# Mutations at the interface of a minibinder and a Streptomyces carrier domain

The target was a carrier domain-containing protein from Streptomyces, possibly a single domain of it. Its site was a largely helical surface with adjoining loops, mixing hydrophobic and polar side chains.

Target sequence: MEPNEVSTESTESPESTHDEQMAGRLASATPEEREDLLRDLVLRRSREILERPELDEDGNFLENGLSSLNALQLSKTLMGDTGVEAPLVAIVEHPTPTLLGKYLAEAYEVEAE

Starting binder, 91 residues: SNELSMLKSEREAAEAVIEFAKQLARRYGLYDREFRRLVREVRRSEDKEEALRRLVGYLAYRIRKRRDRMLHIVFAELLRMFEEFKIYARQ

Predicted complex (target, then binder):
């Protein structure tokens, strides 16, 4: 991942580290593939932002160091990666990569209308 | 030492609490005129802890009779974020 995306860290603010290829992958995916992509994206981003590399896809953010500031960072980063709103409340309501990935997949379908 | 840096961080921490409160209010139908006024008070006030206490207290009052389990879980998280702010603001 990171070795393949040299430009994601070197040129810009944290917002420039967004996965620019994700939007194209999401647009090309079936609904089932899209949910998998989003779950894996959330897992990667939450591990990074919470500084919990051991977090798995069913790990609860609230139990793994979620704070008001890093929740805001996670929300903004996911929106940048996907183009889909990822409000802070949604992160609390769907507090694992599996659950939040499902939420984002549903939200993607609505916003793609 | 770095009082200006601390003031920027306190403002950012208050904005994080505000943003969560706004999303809660929108999600659960609590985003009314009084709520909006209380948000403006937090942004305007030099005593952000007191202004945030009033905002959070208003939401607590509005949801006291609601039996929505998820709403209370989300509100509990807002309270935790406010506690983080209070600890941060004490220096």
């Amino acid at each position: 991942m990171e070795p393949n995306e040299v430009s994601t860290e070197s040129t810009e603010s944290p917002e420039s580290t967004h996965d620019e290829q994700m939007a194209g992958r999401l647009a090309s995916a079936t609904p089932e593939e899209r949910e998998d992509l989003l779950r894996d994206l959330v897992l990667r981003r939450s591990r990074e932002i919470l500084e919990r590399p051991e977090l798995d896809e069913d790990g609860n953010f609230l139990e793994n160091g979620l704070s008001s500031l890093n929740a805001l960072q996670l929300s903004k980063t996911l929106m940048g990666d996907t183009g889909v709103e990822a409000p802070l409340v949604a992160i609390v309501e769907h507090p694992t990569p599996t659950l939040l990935g499902k939420y984002l997949a549903e939200a993607y379908e609505v916003e793609a209308e | 030492s770095n009082e200006l840096s601390m003031l920027k961080s306190e403002r950012e921490a208050a904005e994080a609490v505000i943003e969560f409160a706004k999303q809660l209010a929108r999600r659960y139908g609590l985003y009314d005129r009084e709520f909006r006024r209380l948000v403006r008070e937090v942004r305007r006030s030099e005593d952000k802890e007191e202004a945030l206490r009033r905002l959070v207290g208003y939401l607590a009052y509005r949801i006291r009779k609601r039996r929505d389990r998820m709403l209370h879980i989300v509100f509990a998280e807002l309270l935790r974020m406010f506690e983080e702010f209070k600890i941060y603001a004490r220096q």

All structures and effects came from computational prediction of the interface, not from measurement. Every mutation was made in the binder, on the best design so far.

## Round 1

The mutations were p.Gln23Leu + p.Leu24Trp, in helix 1. Gln23 had hydrogen-bonded to the backbone of target Leu88 and Val89, while Leu24 grazed Val89. With both changes, binding was predicted to be compromised. No reliable pose emerged, but lost hydrogen bonds or tryptophan's bulk may have been responsible.

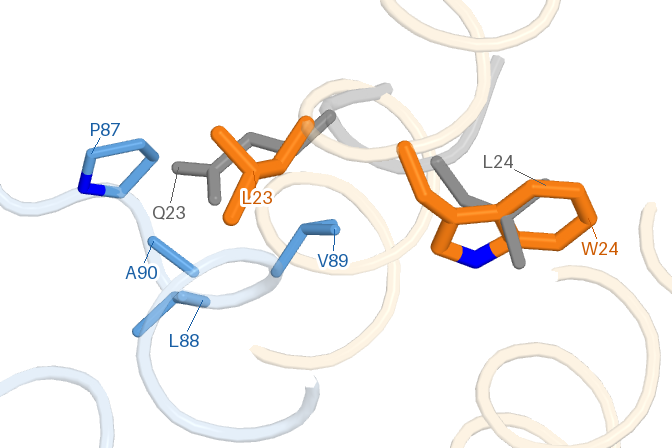
p.Gln23Leu + p.Leu24Trp laid onto the earlier pose near target Leu88 and Val89, with old side chains gray, new ones orange and target residues blue. The close-ups each come from a single predicted structure, whose polar contacts are dashed; the text follows the consensus of the predictions, so the two can differ.

## Round 2

In p.Leu7Phe + p.Glu77Tyr, Leu7 in the N-terminal loop had lacked a steady partner, and Glu77 in helix 4 had rested against target Leu62 and Val92. Once both were in the sequence, predicted affinity was much higher, and they were kept.

The pose shifted, with Phe7 meeting target Leu69 and Leu72. Tyr77 retained glutamate's partners, added target Leu66 and hydrogen-bonded to the Ser67 backbone. Both rings plausibly covered hydrophobic surface, although this round did not separate their contributions.

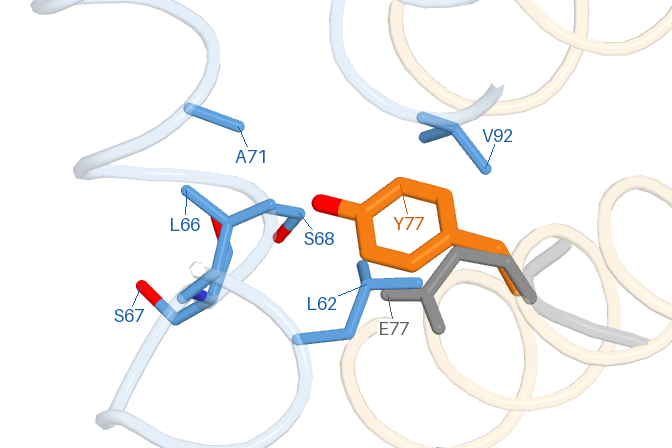
p.Glu77Tyr among target Leu62, Leu66, Ser67 and Val92.

## Round 3

Next came p.Arg80Ile in helix 4, where arginine had hydrogen-bonded to the backbone of target Leu66. Relative to the best design so far, modelled affinity was lowered. Ile80 made no lasting contact, and binder Phe7 lost target Leu72. This position probably needed a side chain capable of hydrogen bonding.

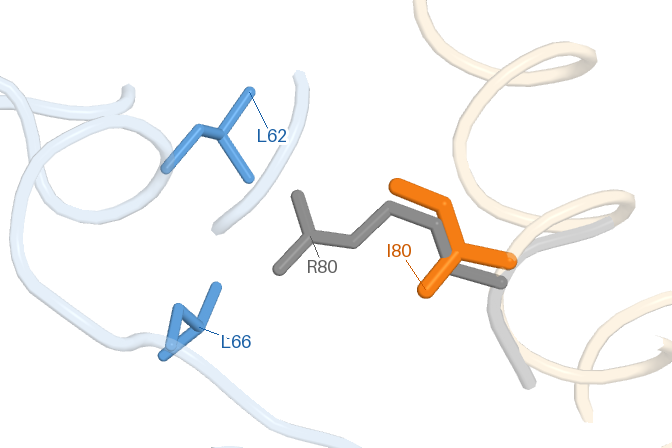
p.Arg80Ile near target Leu62 and Leu66.

## Round 4

Before p.Tyr28Phe + p.Glu84Leu, Tyr28 in helix 1 had hydrogen-bonded to target Glu93, and Glu84 in helix 4 to the backbone and side chain of target Ser68. The pair was predicted to preserve affinity and was not retained.

Those bonds disappeared, but in a shifted pose Leu84 met target Leu69, while binder Met6 and Phe20 reached target Leu72. New hydrophobic contacts may have offset the polar losses.

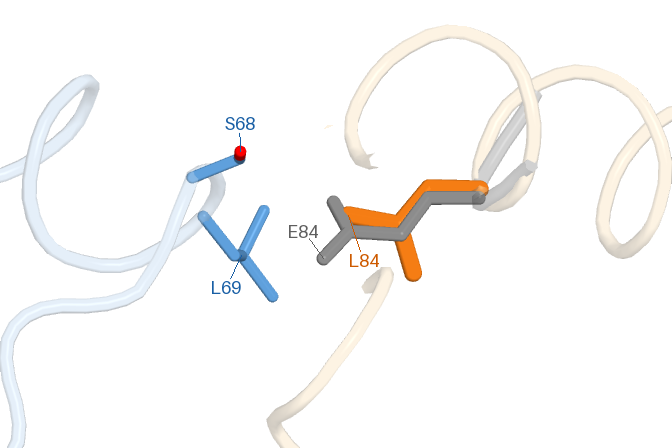
p.Glu84Leu near target Ser68 and Leu69, with the old binder laid onto the new pose.

## Round 5

The loop received p.Ser1Asn + p.Phe7Ala. Ser1 had brushed target Glu51, whereas Phe7 had lain against target Leu69 and Leu72. The computed outcome was a loss of binding. Asn1 had no steady partner and Ala7 scarcely reached Leu69, making removal of the ring the likelier cause.

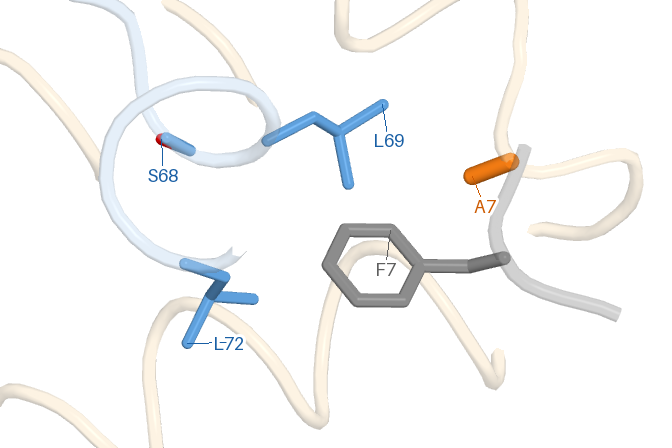
p.Phe7Ala beside target Leu69 and Leu72.

## Round 6

The pair p.Tyr28His + p.Met81Ile replaced a hydrogen-bond partner of target Glu93 and a helix 4 methionine resting on target Ser68. With these changes, binding was expected to be severely compromised. The binder could not be placed reliably, so contacts offered no explanation. Histidine's shorter reach and isoleucine's branching were both possible causes.

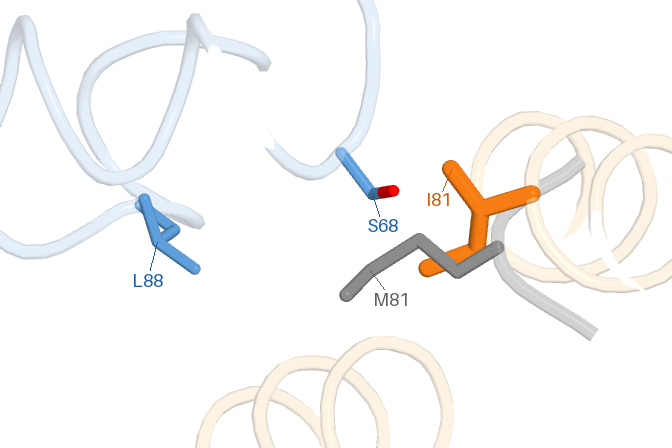
p.Met81Ile near target Ser68 and Leu88.

## Round 7

In p.Phe82Tyr + p.Glu84Asn, both in helix 4, Phe82 had made no steady target contact, while Glu84 had touched target Ser67 and hydrogen-bonded to Ser68. Once both were present, predicted affinity was much lower. Tyr82 stayed off the interface and Asn84 only grazed Ser68. Losing those bonds without replacement probably mattered, though an effect of Tyr82 on the fold could not be excluded.

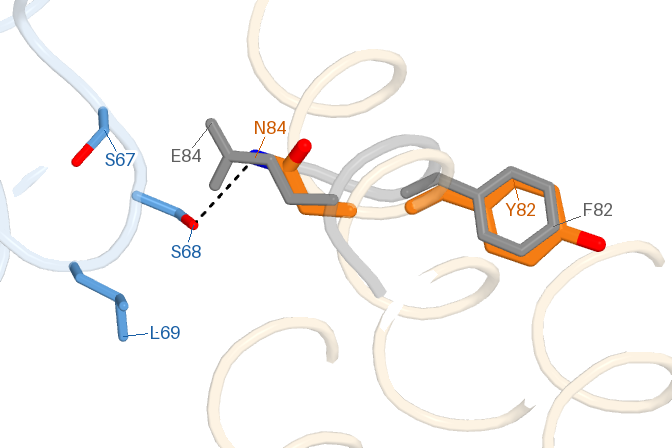
p.Phe82Tyr + p.Glu84Asn with target Ser67, Ser68 and Leu69.

## Round 8

The mutation p.Val74Ser altered a helix 4 residue that had leaned on target Val89. Against the best design so far, modelled affinity fell sharply. Ser74 hydrogen-bonded to target Glu93, and binder Phe7 lost target Leu72. The new bond apparently could not replace valine's hydrophobic fit.

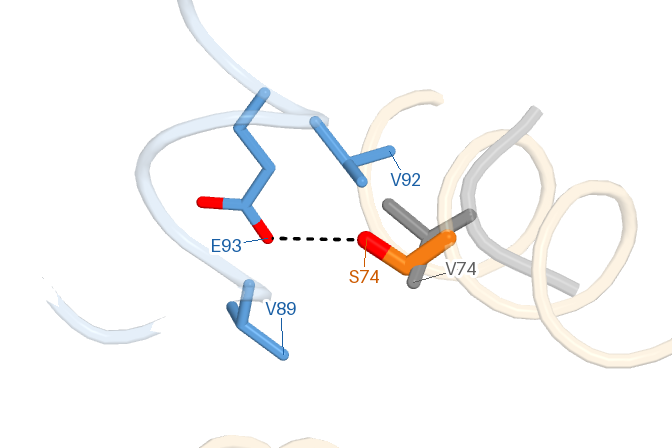
p.Val74Ser near target Val89, Val92 and Glu93.

## Round 9

The pair p.Met6Pro + p.Glu84Lys changed a loop methionine that had skimmed target Leu69 and the glutamate bonded to target Ser68. It was predicted to reduce affinity greatly. No dependable pose was obtained. Lysine's side chain cannot accept hydrogen bonds as glutamate's does, and proline may have distorted the loop.

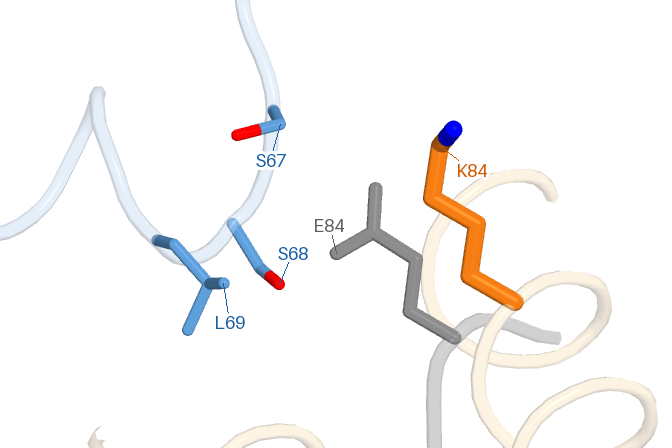
p.Glu84Lys beside target Ser67, Ser68 and Leu69.

## Round 10

Before p.Gln23Glu + p.Tyr77Gln, Gln23 had bonded to the backbone of target Leu88 and Val89, and Tyr77 had engaged target Leu62, Leu66, Ser67 and Val92. The computed outcome was a large loss of binding.

Glu23 kept the backbone bonds, but Gln77 retained only Val92. This suggested the missing ring as the cause, although the added charge at position 23 could also have contributed.

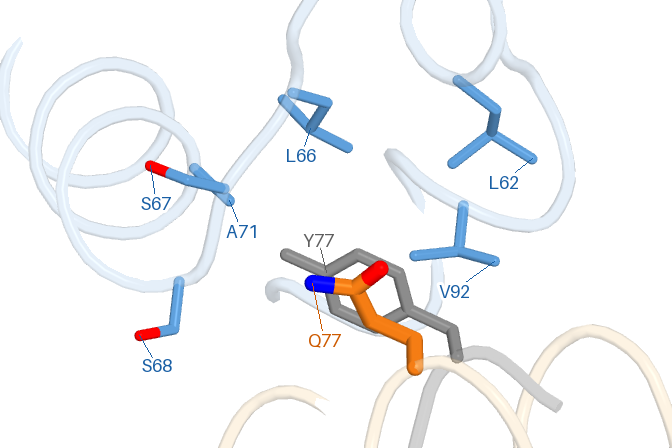
p.Tyr77Gln among target Leu62, Leu66, Ser67 and Val92.

## Round 11

The mutation p.Glu3Leu replaced a loop residue with no steady target contact. With this change, binding was predicted to be greatly improved, and it was carried forward.

Leu3 settled against target Leu69, and binder Met6 gained target Leu72 and Gln73. Elsewhere contacts rearranged, with binder Met70 reaching target Val92 and binder Tyr77 losing its bond to target Ser67. Exchanging a charge for a hydrophobic side chain probably drew the loop onto the target's leucines.

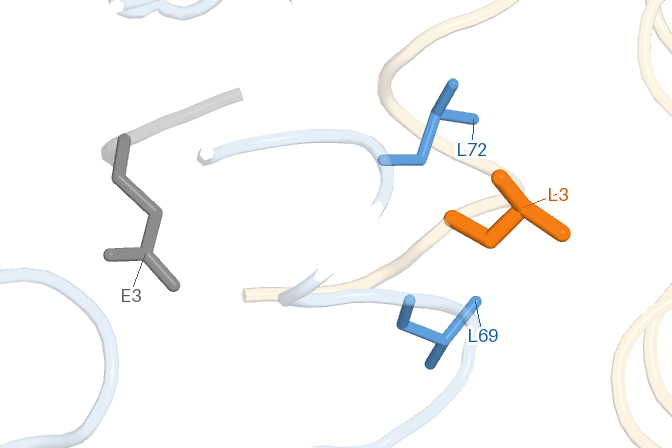
p.Glu3Leu near target Leu69 and Leu72, with the old binder laid onto the new pose.

## Round 12

In p.Met6His, the outgoing methionine had lain across target Leu72 and Gln73. Once histidine was in the sequence, predicted affinity was much lower. His6 touched target Leu69 instead, suggesting that a polar ring could not occupy the surface covered by the flexible, nonpolar methionine.

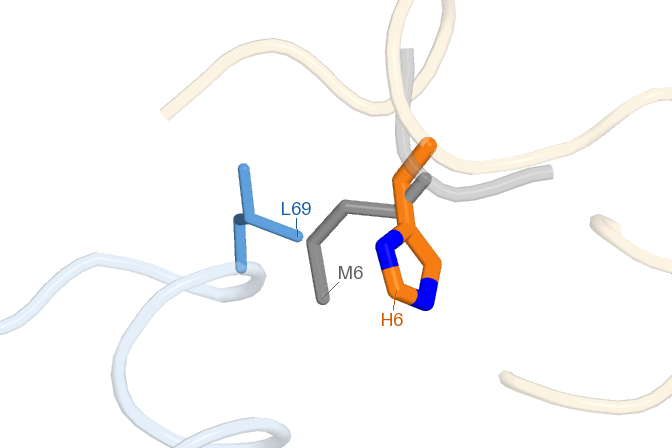
p.Met6His near target Leu69, with the old binder laid onto the new pose.

## Round 13

Next came p.Arg80Glu + p.Glu84Asn. By this stage Arg80 only grazed target Ser68, and Glu84 rested on target Leu69. Relative to the best design so far, modelled affinity was raised, and both were kept.

Glu80 contacted target Ser67 and hydrogen-bonded to the Ser68 backbone, while Asn84 bonded to Ser68 and still touched Leu69. Asn84 had fared differently in round 7, perhaps because it now had Glu80 to share the bonding, although the binder also differed at positions 3 and 82.

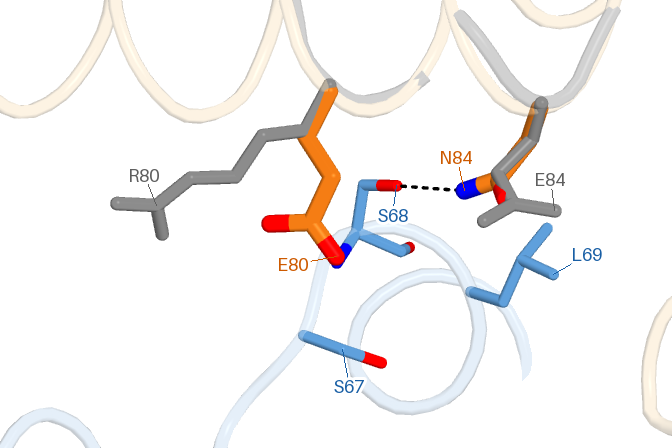
p.Arg80Glu + p.Glu84Asn beside target Ser67, Ser68 and Leu69.

## Round 14

Before p.Leu4Phe + p.Arg27His, Leu4 in the loop had touched target Leu69, and Arg27 in helix 1 had lain against target Val89 and formed a salt bridge with Glu93. The pair was predicted to reduce affinity. Phe4 lost steady contact, and His27 exchanged the salt bridge for a hydrogen bond. Either change could have accounted for the decline.

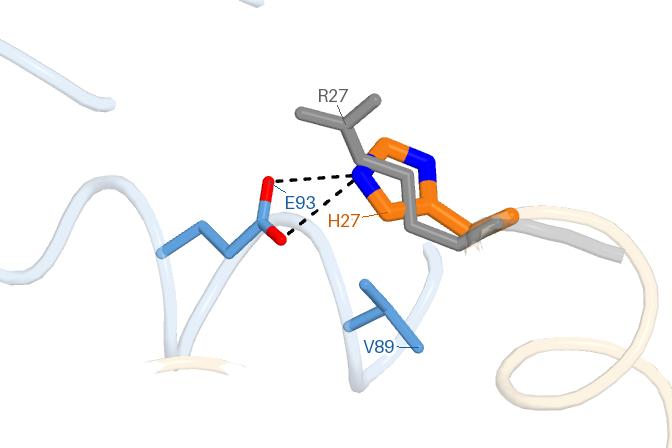
p.Arg27His beside target Val89 and Glu93.

## Round 15

In p.Phe20Leu + p.Glu80Asp, Phe20 in helix 1 had covered target Leu88 and Val89, and Glu80 had engaged target Ser67 and Ser68. The computed outcome was no real change in binding, and neither was kept. Leu20 retained Leu88, while Asp80 bonded to both the backbone and side chain of Ser68. The smaller residues apparently preserved the essential chemistry.

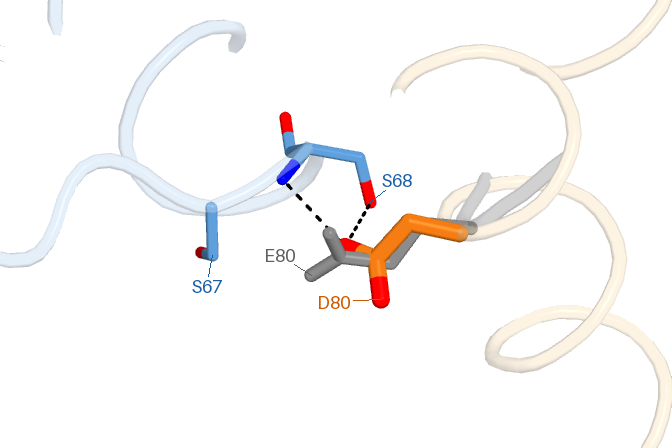
p.Glu80Asp beside target Ser67 and Ser68.

## Round 16

The mutation p.Ala16Leu enlarged a helix 1 residue that had scarcely reached target Leu72. With this change, binding was expected to be essentially untouched, and alanine was retained. Leu16 contacted Leu72 while binder Phe7 lost it, so one hydrophobic contact seemed to replace another.

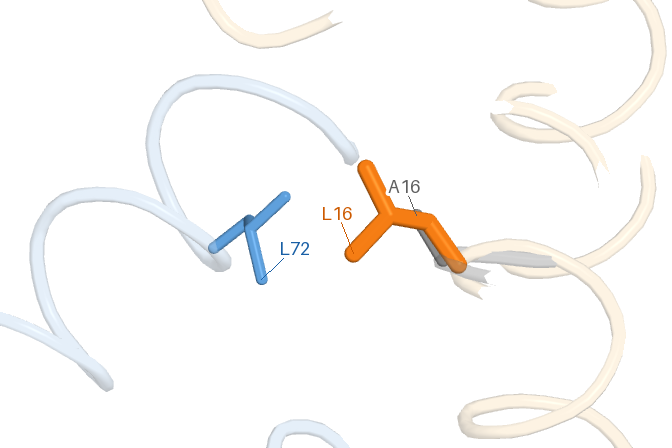
p.Ala16Leu beside target Leu72.

## Round 17

In p.Val74Phe, the outgoing valine had by now rested on target Val92. Once phenylalanine was present, predicted affinity was much lower. Phe74 touched target Val89, Val92 and Glu93, but binder Tyr28 lost its bond to Glu93, binder Tyr77 left Val92, and binder Gln23 left target Pro87. The ring probably crowded its neighbors away from their partners.

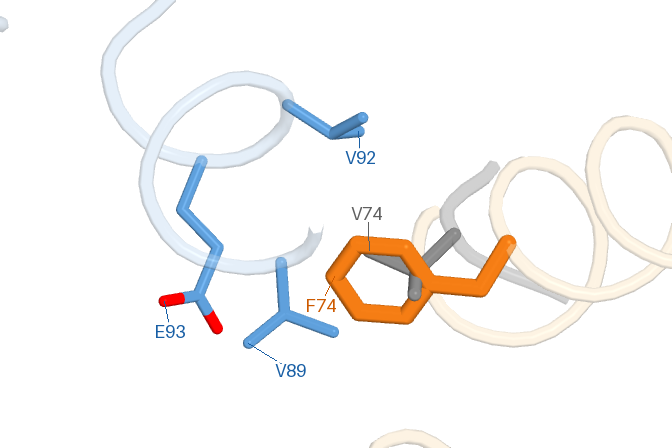
p.Val74Phe near target Val89, Val92 and Glu93.

## The best design and what the target favored

The best design came from round 13 and carried p.Glu3Leu + p.Leu7Phe + p.Glu77Tyr + p.Arg80Glu + p.Glu84Asn. Its interface was modelled with confidence, and its predicted binding was far better than that of the start.

Final sequence: SNLLSMFKSEREAAEAVIEFAKQLARRYGLYDREFRRLVREVRRSEDKEEALRRLVGYLAYRIRKRRDRMLHIVFAYLLEMFENFKIYARQ

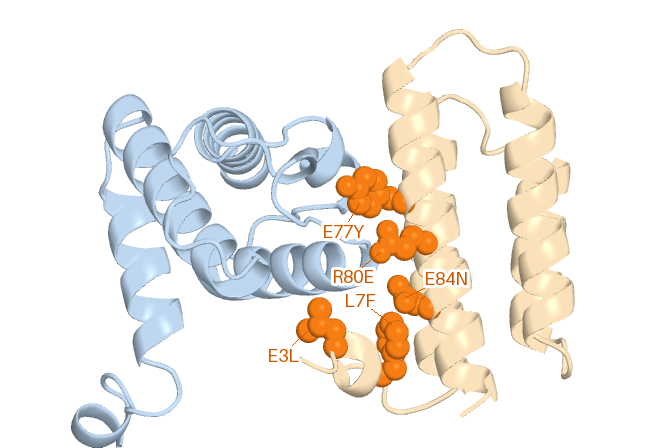
The whole final complex, with the target pale blue, the binder pale orange and side chains differing from the start as orange spheres.

The predictions favored hydrophobic binder residues at positions 3, 4, 6 and 7 over target Leu69 and Leu72, and tyrosine at 77 against target Leu62, Leu66 and Val92. Around target Ser68 they favored hydrogen-bonding side chains, best represented by an acid at 80 with asparagine at 84, alongside Met81. In helix 1, the favored arrangement placed a hydrophobic residue at 20 on target Leu88, binder Gln23 on the backbone of target Leu88 and Val89, and binder Arg27 and Tyr28 on target Glu93. Several of these preferences rested only on paired mutations.

Single mutations argued against histidine at 6, isoleucine at 80, and both serine and phenylalanine at 74, where a compact nonpolar side chain fitted best. More generally, the predictions did not reward added bulk that merely displaced existing contacts.